The target is a plasmid stabilization protein from the Rhizobium/Agrobacterium group.

Target sequence: MKLRFTPDAVRDLEELRDWLMPRSPSGHRHVVSAIRAALLRIQDQPQSGRPTARPDIREAIEPRYGFILPYTVRGNVLWVLRVYNARRHPLIWTDDSFG

Starting binder: MLSEKILDGARELRLYFEFGPDPGEKLEEYVEEFKEFVVERAEKEGLDVDPDELAQSLYNELKDYLEAQQ

Computed backbone of the complex, before any changes:
């Protein structure tokens, strides 16, 4: 199954890299590895993600750092819609000092 | 002048090689796909771009990135 990133997901990953790489290159490498492993799992098993309120959208959970990767399958393409960290992202309902 | 869609495509491909599965094994395939996309967008938007030159530049960038990962 082909894996694609939406423009929103690309922006999420670029922002992550731009913030983390200058502060901790080793931390960036570990986060990249963790996200890649999550993407490999859903590429191999597209039905393995957690269901959401949208019937066409599932979420991969990256358990080491807490990334959430919503995705949808359209034909033979798996679209990664976003890449965000609920523990770190300053969303109103998840605002915590990032632990 | 490049379209936003061509720029987005290049950005996506760069991120795929950083985060995606088995990027080195499919480098030529994905760069060829990008080139085909550039041809399509240039025709639709009337752009004066060289798809071969853009694809070669991106290929060289990604190849250097993969080799630096050793």
């Amino acid at each position: 199954m082909k894996l694609r990133f939406t423009p929103d997901a690309v922006r999420d990953l670029e922002e992550l890299r731009d913030w983390l790489m200058p502060r901790s290159p080793s931390g960036h490498r570990h986060v990249v590895s963790a996200i890649r492993a999550a993407l490999l799992r859903i590429q191999d098993q597209p039905q393995s993600g957690r269901p959401t309120a949208r019937p066409d959208i599932r979420e991969a959970i990256e358990p080491r750092y807490g990334f959430i990767l919503p995705y949808t399958v359209r034909g033979n393409v798996l679209w990664v819609l976003r890449v965000y960290n609920a523990r770190r992202h300053p969303l109103i309902w998840t605002d915590d000092s990032f632990g | 002048m490049l379209s936003e869609k061509i720029l987005d495509g290049a950005r996506e491909l760069r991120l795929y090689f950083e985060f995606g599965p088995d990027p080195g094994e499919k480098l030529e395939e994905y760069v060829e796909e990008f080139k085909e996309f550039v041809v399509e967008r240039a025709e639709k938007e009337g752009l004066d771009v060289d798809p071969d030159e853009l694809a070669q530049s991106l290929y060289n960038e990604l190849k250097d990135y993969l080799e630096a990962q050793q």

Every structure and outcome here reflects a prediction model's reading of the interface rather than a laboratory measurement.

## Step 1: L15A + P23Q + E33D

The binder swaps L15A + P23Q + E33D ranked higher than the start, and this variant became the parent. On the binder's first helix, alanine kept the contact with target V10 but gave up L13 and E14. Q23, in the following loop, reached target R36, while D33, on the second helix, preserved the salt bridge to target K2. Binder Y30 and Y65 gained hydrogen bonds to the target's L3 backbone and R17. A smaller residue at 15 may have let the helix settle better, though no swap was tested alone.

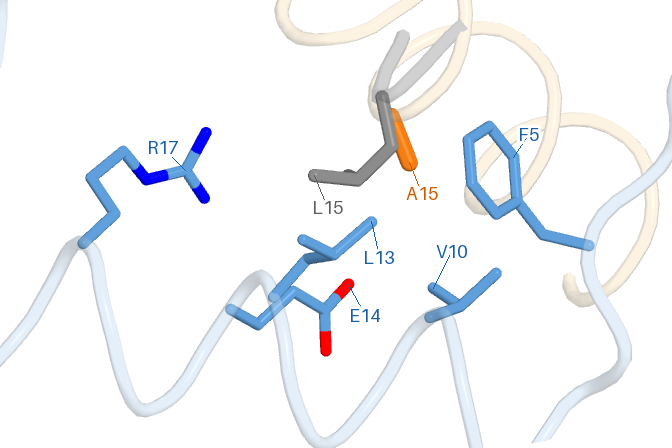
L15A near target V10, L13 and E14, with the old side chain gray, the new one orange and target residues blue. Each close-up shows one of several predicted models, with close polar atoms joined by dashes; the text counts only contacts that most of the models share.

## Step 2: D8L + Y16A + P21A

Predicted affinity was lower with D8L + Y16A + P21A, so the parent stayed. L8 picked up target P7, but A16 held only F5 where tyrosine had also reached L3, and A21 largely lost proline's packing against target L39 and L40. The lost hydrophobic contact probably outweighed the gain.

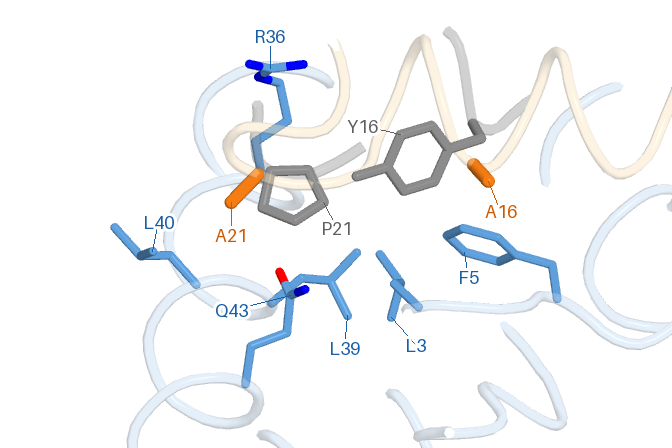
Y16A + P21A beside target L3, F5, L39 and L40.

## Step 3: Y16F + F19H

Y16F + F19H ranked far lower and was dropped. With no reliable pose, the only clue was the parent, where F19 lay against target L13, L16, V32 and I35. Polar histidine likely suited that greasy patch poorly, though losing the hydroxyl at 16 may also have mattered.

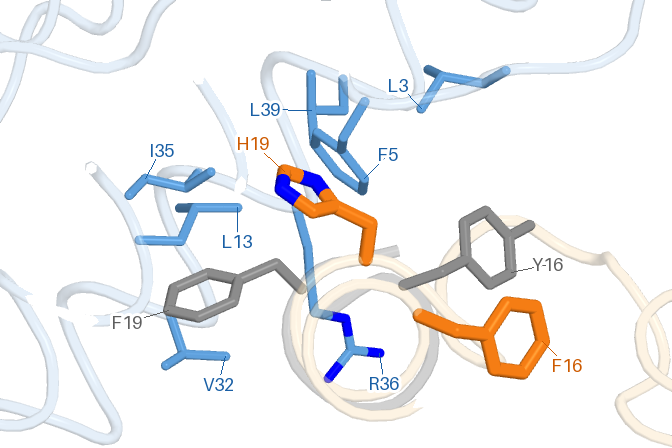
Y16F + F19H laid onto the parent's pose, near target L3, F5, L13, V32 and I35.

## Step 4: Y16L + G20F

Y16L + G20F was predicted to strengthen binding and was carried forward. Glycine had offered only a backbone hydrogen bond to target R36, whereas phenylalanine packed against F5, I35, R36 and L39. The binder shifted, its D8 meeting target P7 and its P21 leaving L39 and L40. Since L16 kept target F5 but lost L3, burial of the new ring seemed the likelier source of the gain.

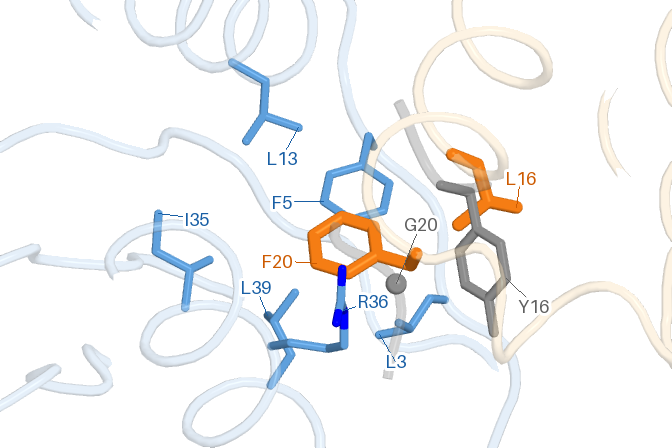
Y16L + G20F among target L3, F5, I35, R36 and L39.

## Step 5: F19M

F19M raised predicted affinity and gave the next parent. Phenylalanine had touched target L13, R17 and V32. Methionine let go of R17, kept L13 and V32, and added I35, R36 and L39, with a backbone hydrogen bond to R36. Its flexible, nonpolar chain presumably fitted between the target's helices better than a rigid ring.

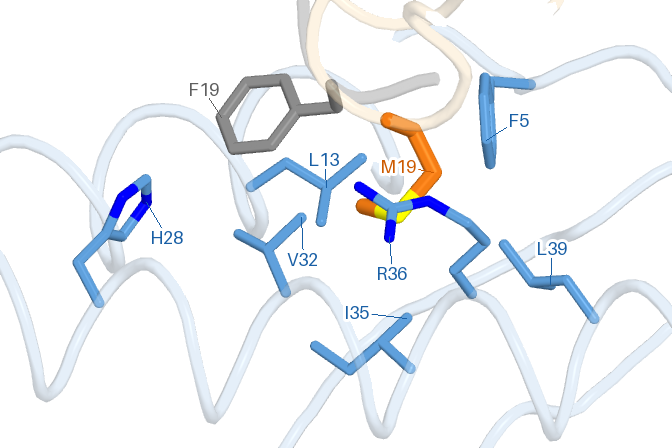
F19M surrounded by target L13, V32, I35, R36 and L39.

## Step 6: F20N

With F20N, predicted affinity was much lower, and the parent kept phenylalanine. The ring had covered target L3, R36, L39 and L40; asparagine merely grazed R36 and L40. Neighboring M19 also lost its hold on target I35 and R36. A short polar amide apparently could not replace that broad nonpolar face.

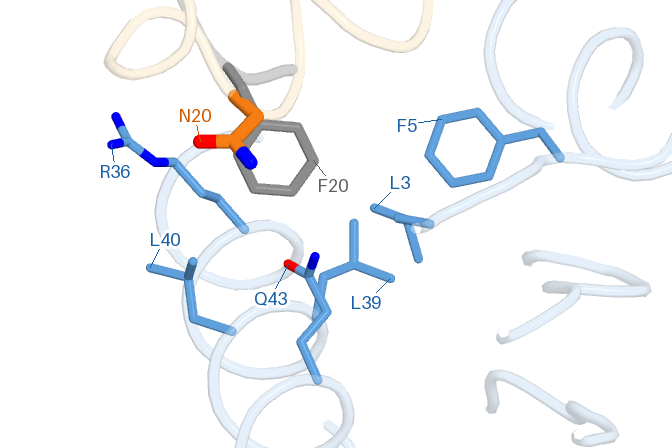
F20N facing target L3, R36, L39 and L40.

## Step 7: F20I + P21W

F20I + P21W ranked far lower and was set aside. The model could not place this binder with confidence. Branched isoleucine may have lacked the ring's reach, or tryptophan may have crowded a loop position where proline had only brushed target R36.

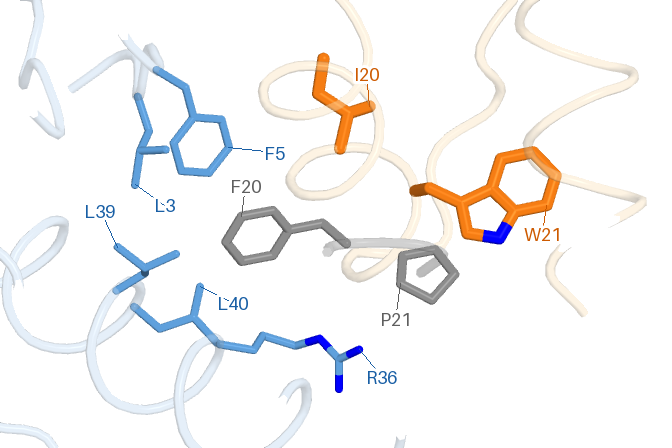
F20I + P21W superimposed on the parent's pose, near target R36, L39 and L40.

## Step 8: E12H

The single swap E12H was predicted to weaken binding and was not kept. Histidine still lay against R4 and F5 on the target's strand and hydrogen-bonded to the F5 backbone. It lost the salt bridge to R4 and the contact with V10, however, which suggested that glutamate's negative charge was useful here.

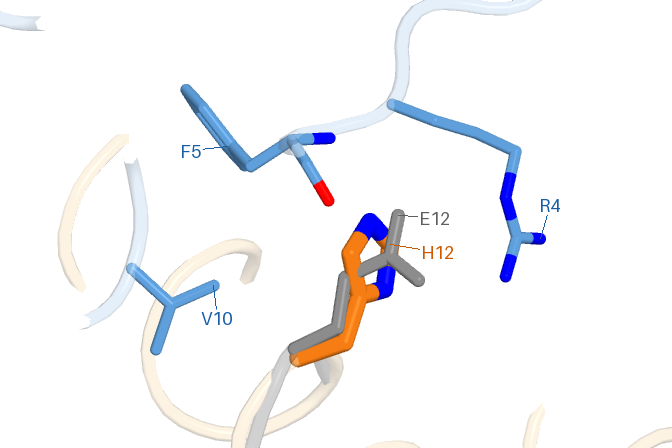
E12H next to target R4, F5 and V10.

## Step 9: D8A + P21S + D33T

D8A + P21S + D33T ranked much lower, leaving the parent unchanged. A8 no longer reached target P7, and T33 traded the salt bridge with target K2 for a hydrogen bond. Binder R11 and A15 both came off target V10. New polar links, including those from binder S21 and D22 to target R36, seemingly could not offset the lost packing and charge pairing.

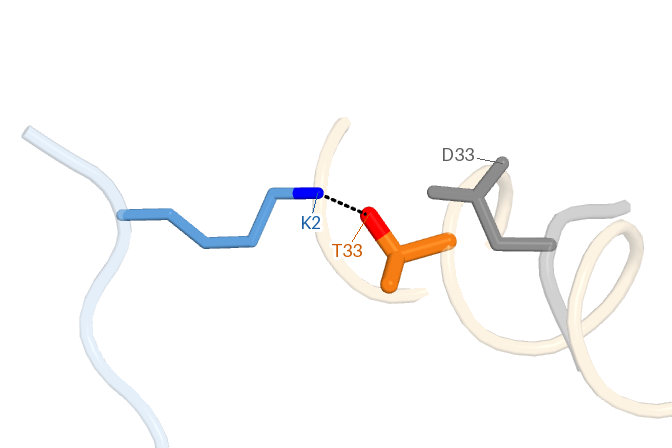
D33T opposite target K2.

## Step 10: R11L + M19W

R11L + M19W was predicted to weaken binding sharply and was discarded. No dependable pose emerged. Leucine could not maintain binder R11's salt bridge to target E14, and tryptophan may have been too bulky for methionine's niche. Either could have caused the drop.

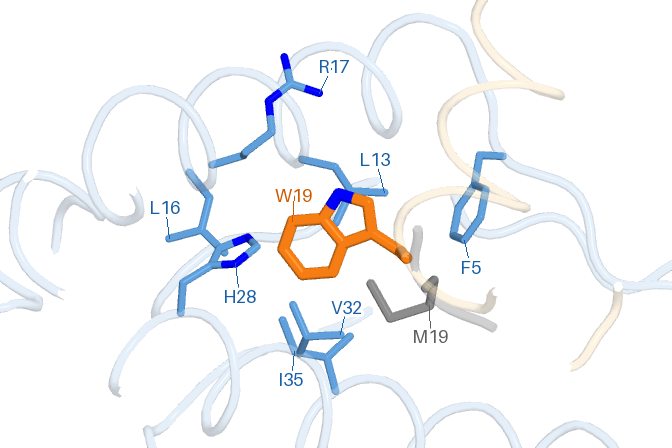
M19W near target F5, L13, V32 and I35.

## Step 11: A15L + E18T + P21T

For A15L + E18T + P21T, predicted affinity was far lower, so the parent stood. The binder's placement was too uncertain to read contacts. The swaps removed the charge that had paired E18 with target R17, restored bulk beside target V10 and perhaps loosened the loop, but their effects could not be separated.

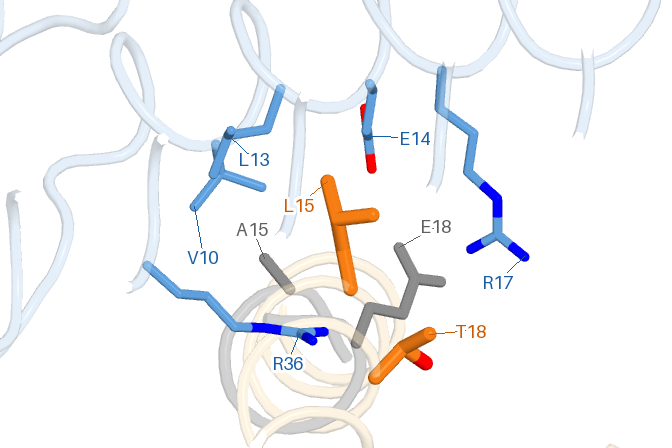
A15L + E18T alongside target V10, L13, E14 and R17.

## Step 12: E12V + E18W + M19Q

E12V + E18W + M19Q ranked far below the parent and went no further. Although it gave no trustworthy structure, the chemistry offered a plausible reason: the acidic partners of target R4 and R17 were both gone, and a polar amide had replaced methionine at a hydrophobic site.

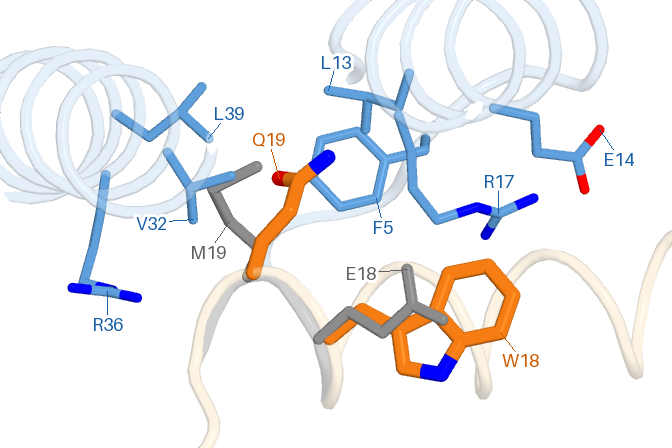
E18W + M19Q overlaid on the parent's pose, near target L13, R17, V32 and R36.

## Step 13: L16Y + D33E

L16Y + D33E, which restored two starting residues, was predicted to strengthen binding and became the parent. Tyrosine spanned target L3 and F5 where leucine had touched only F5, and binder M19 and F20 now joined it on F5. Either acid at 33 formed the salt bridge to target K2, so the fuller hydrophobic cluster was the more likely explanation, though it was not isolated.

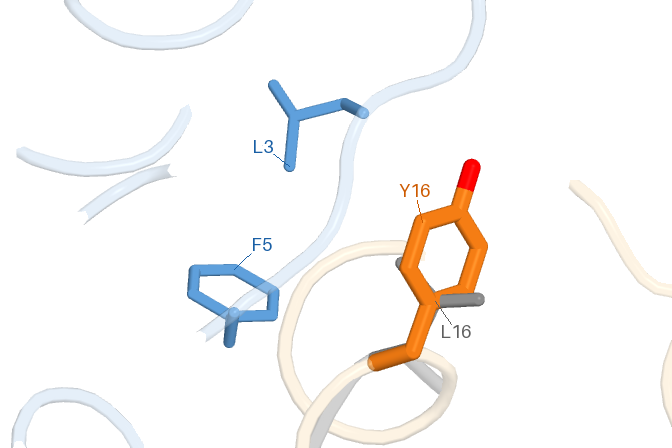
L16Y beside target L3 and F5.

## Step 14: F20N

In this parent, F20N again ranked far lower and was rejected. Phenylalanine had been contacting target L3, F5, R36, L39 and L40, and without it the model found no convincing arrangement. Tyrosine at 16 evidently could not compensate.

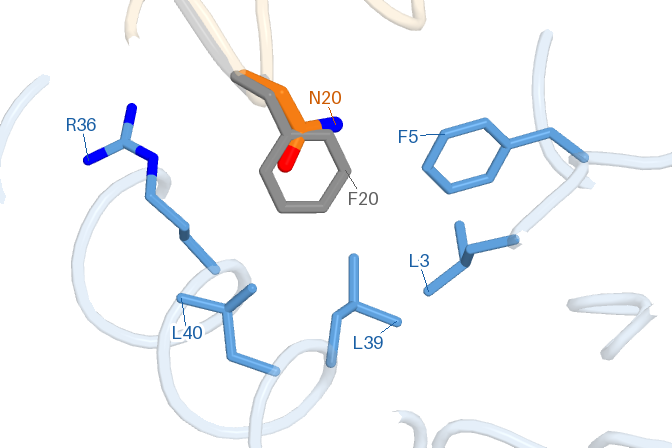
F20N mapped onto the parent's pose, with target L3, F5, R36, L39 and L40.

## Step 15: A15L + Y16L

A15L + Y16L lowered predicted affinity greatly and was not retained. L15 touched more of the target, adding F5 and L13 to V10, but binder M19 lost those same residues, F5 and L13, and L16 lost target L3. Leucine at 15 may have displaced the methionine. Earlier parents had carried L16, which pointed toward position 15 without settling the matter.

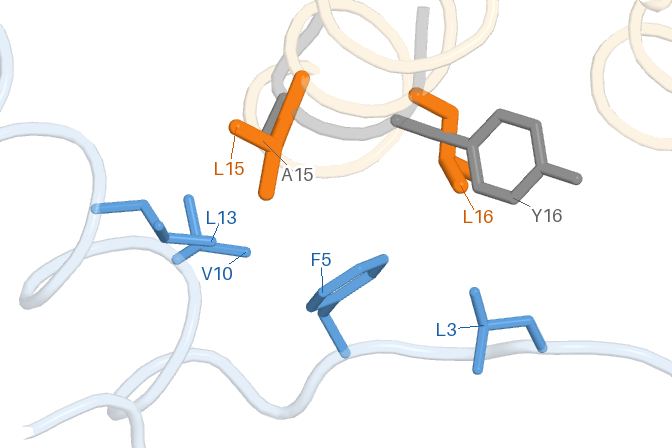
A15L + Y16L against target L3, F5, V10 and L13.

## Step 16: M19Y + F20Y

M19Y + F20Y ranked much lower, and the parent was kept. The binder moved, putting Y19 on target P70 and Y20 on target I68, while its R11 lost target V10 and E14. The original hydrophobic site probably accommodated the extra bulk and hydroxyls poorly.

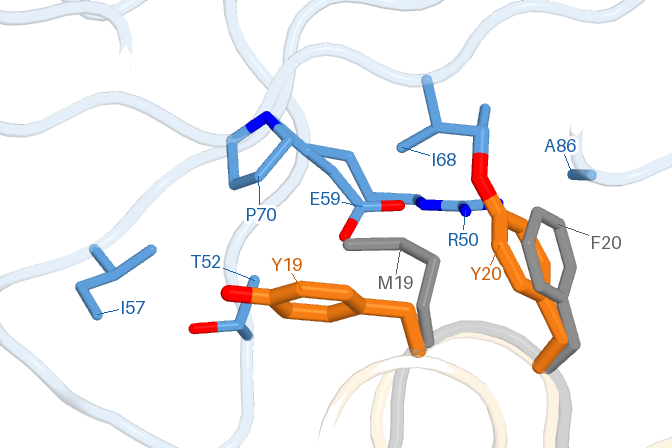
M19Y + F20Y near target I68 and P70, with the parent laid onto the new pose.

## Step 17: M19D + F20L

M19D + F20L was predicted to weaken binding severely and was not adopted. Its pose remained unresolved. Burying aspartate among target L13, V32 and I35 would be costly, and leucine may have covered less surface than phenylalanine.

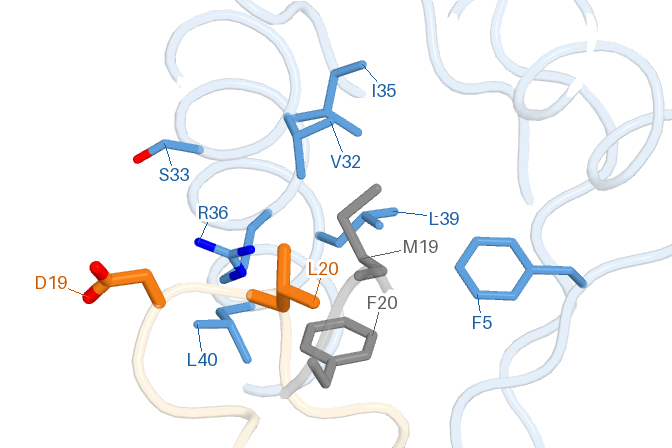
M19D + F20L placed on the parent's pose, near target F5, V32, I35, R36 and L39.

## The resulting design and what the target wants

The best design came from step 13. It differed from the start by L15A + F19M + G20F + P23Q, ranked far higher and had a confidently predicted interface.

Final binder: MLSEKILDGARELRAYFEMFPDQGEKLEEYVEEFKEFVVERAEKEGLDVDPDELAQSLYNELKDYLEAQQ

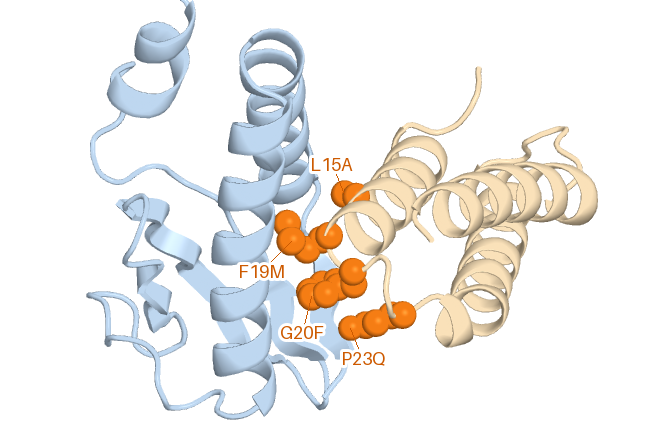
The final complex, with the target pale blue, the binder pale orange and side chains that differ from the start as orange spheres.

The predictions favored a hydrophobic center where the binder's first helix met the loop. Flexible methionine at 19 fitted among target F5, L13, V32, I35, R36 and L39, and phenylalanine at 20 extended the cover to L3 and L40. Single swaps supported both choices. Tyrosine at 16, over target L3 and F5, and a small alanine at 15, against target V10, were also favored, though only tested in combinations.

Around that center, the preferred designs paired charges: binder E12 with target R4, binder R11 with target E14, binder E18 with target R17, and an acid at binder 33 with target K2. Of these, only E12 was tested alone.

The predictions argued against polar, charged or oversized residues at 19, replacing the phenyl ring at 20, adding bulk at 15 and giving up the salt bridges. Extra contacts elsewhere did not rescue variants that disturbed this arrangement.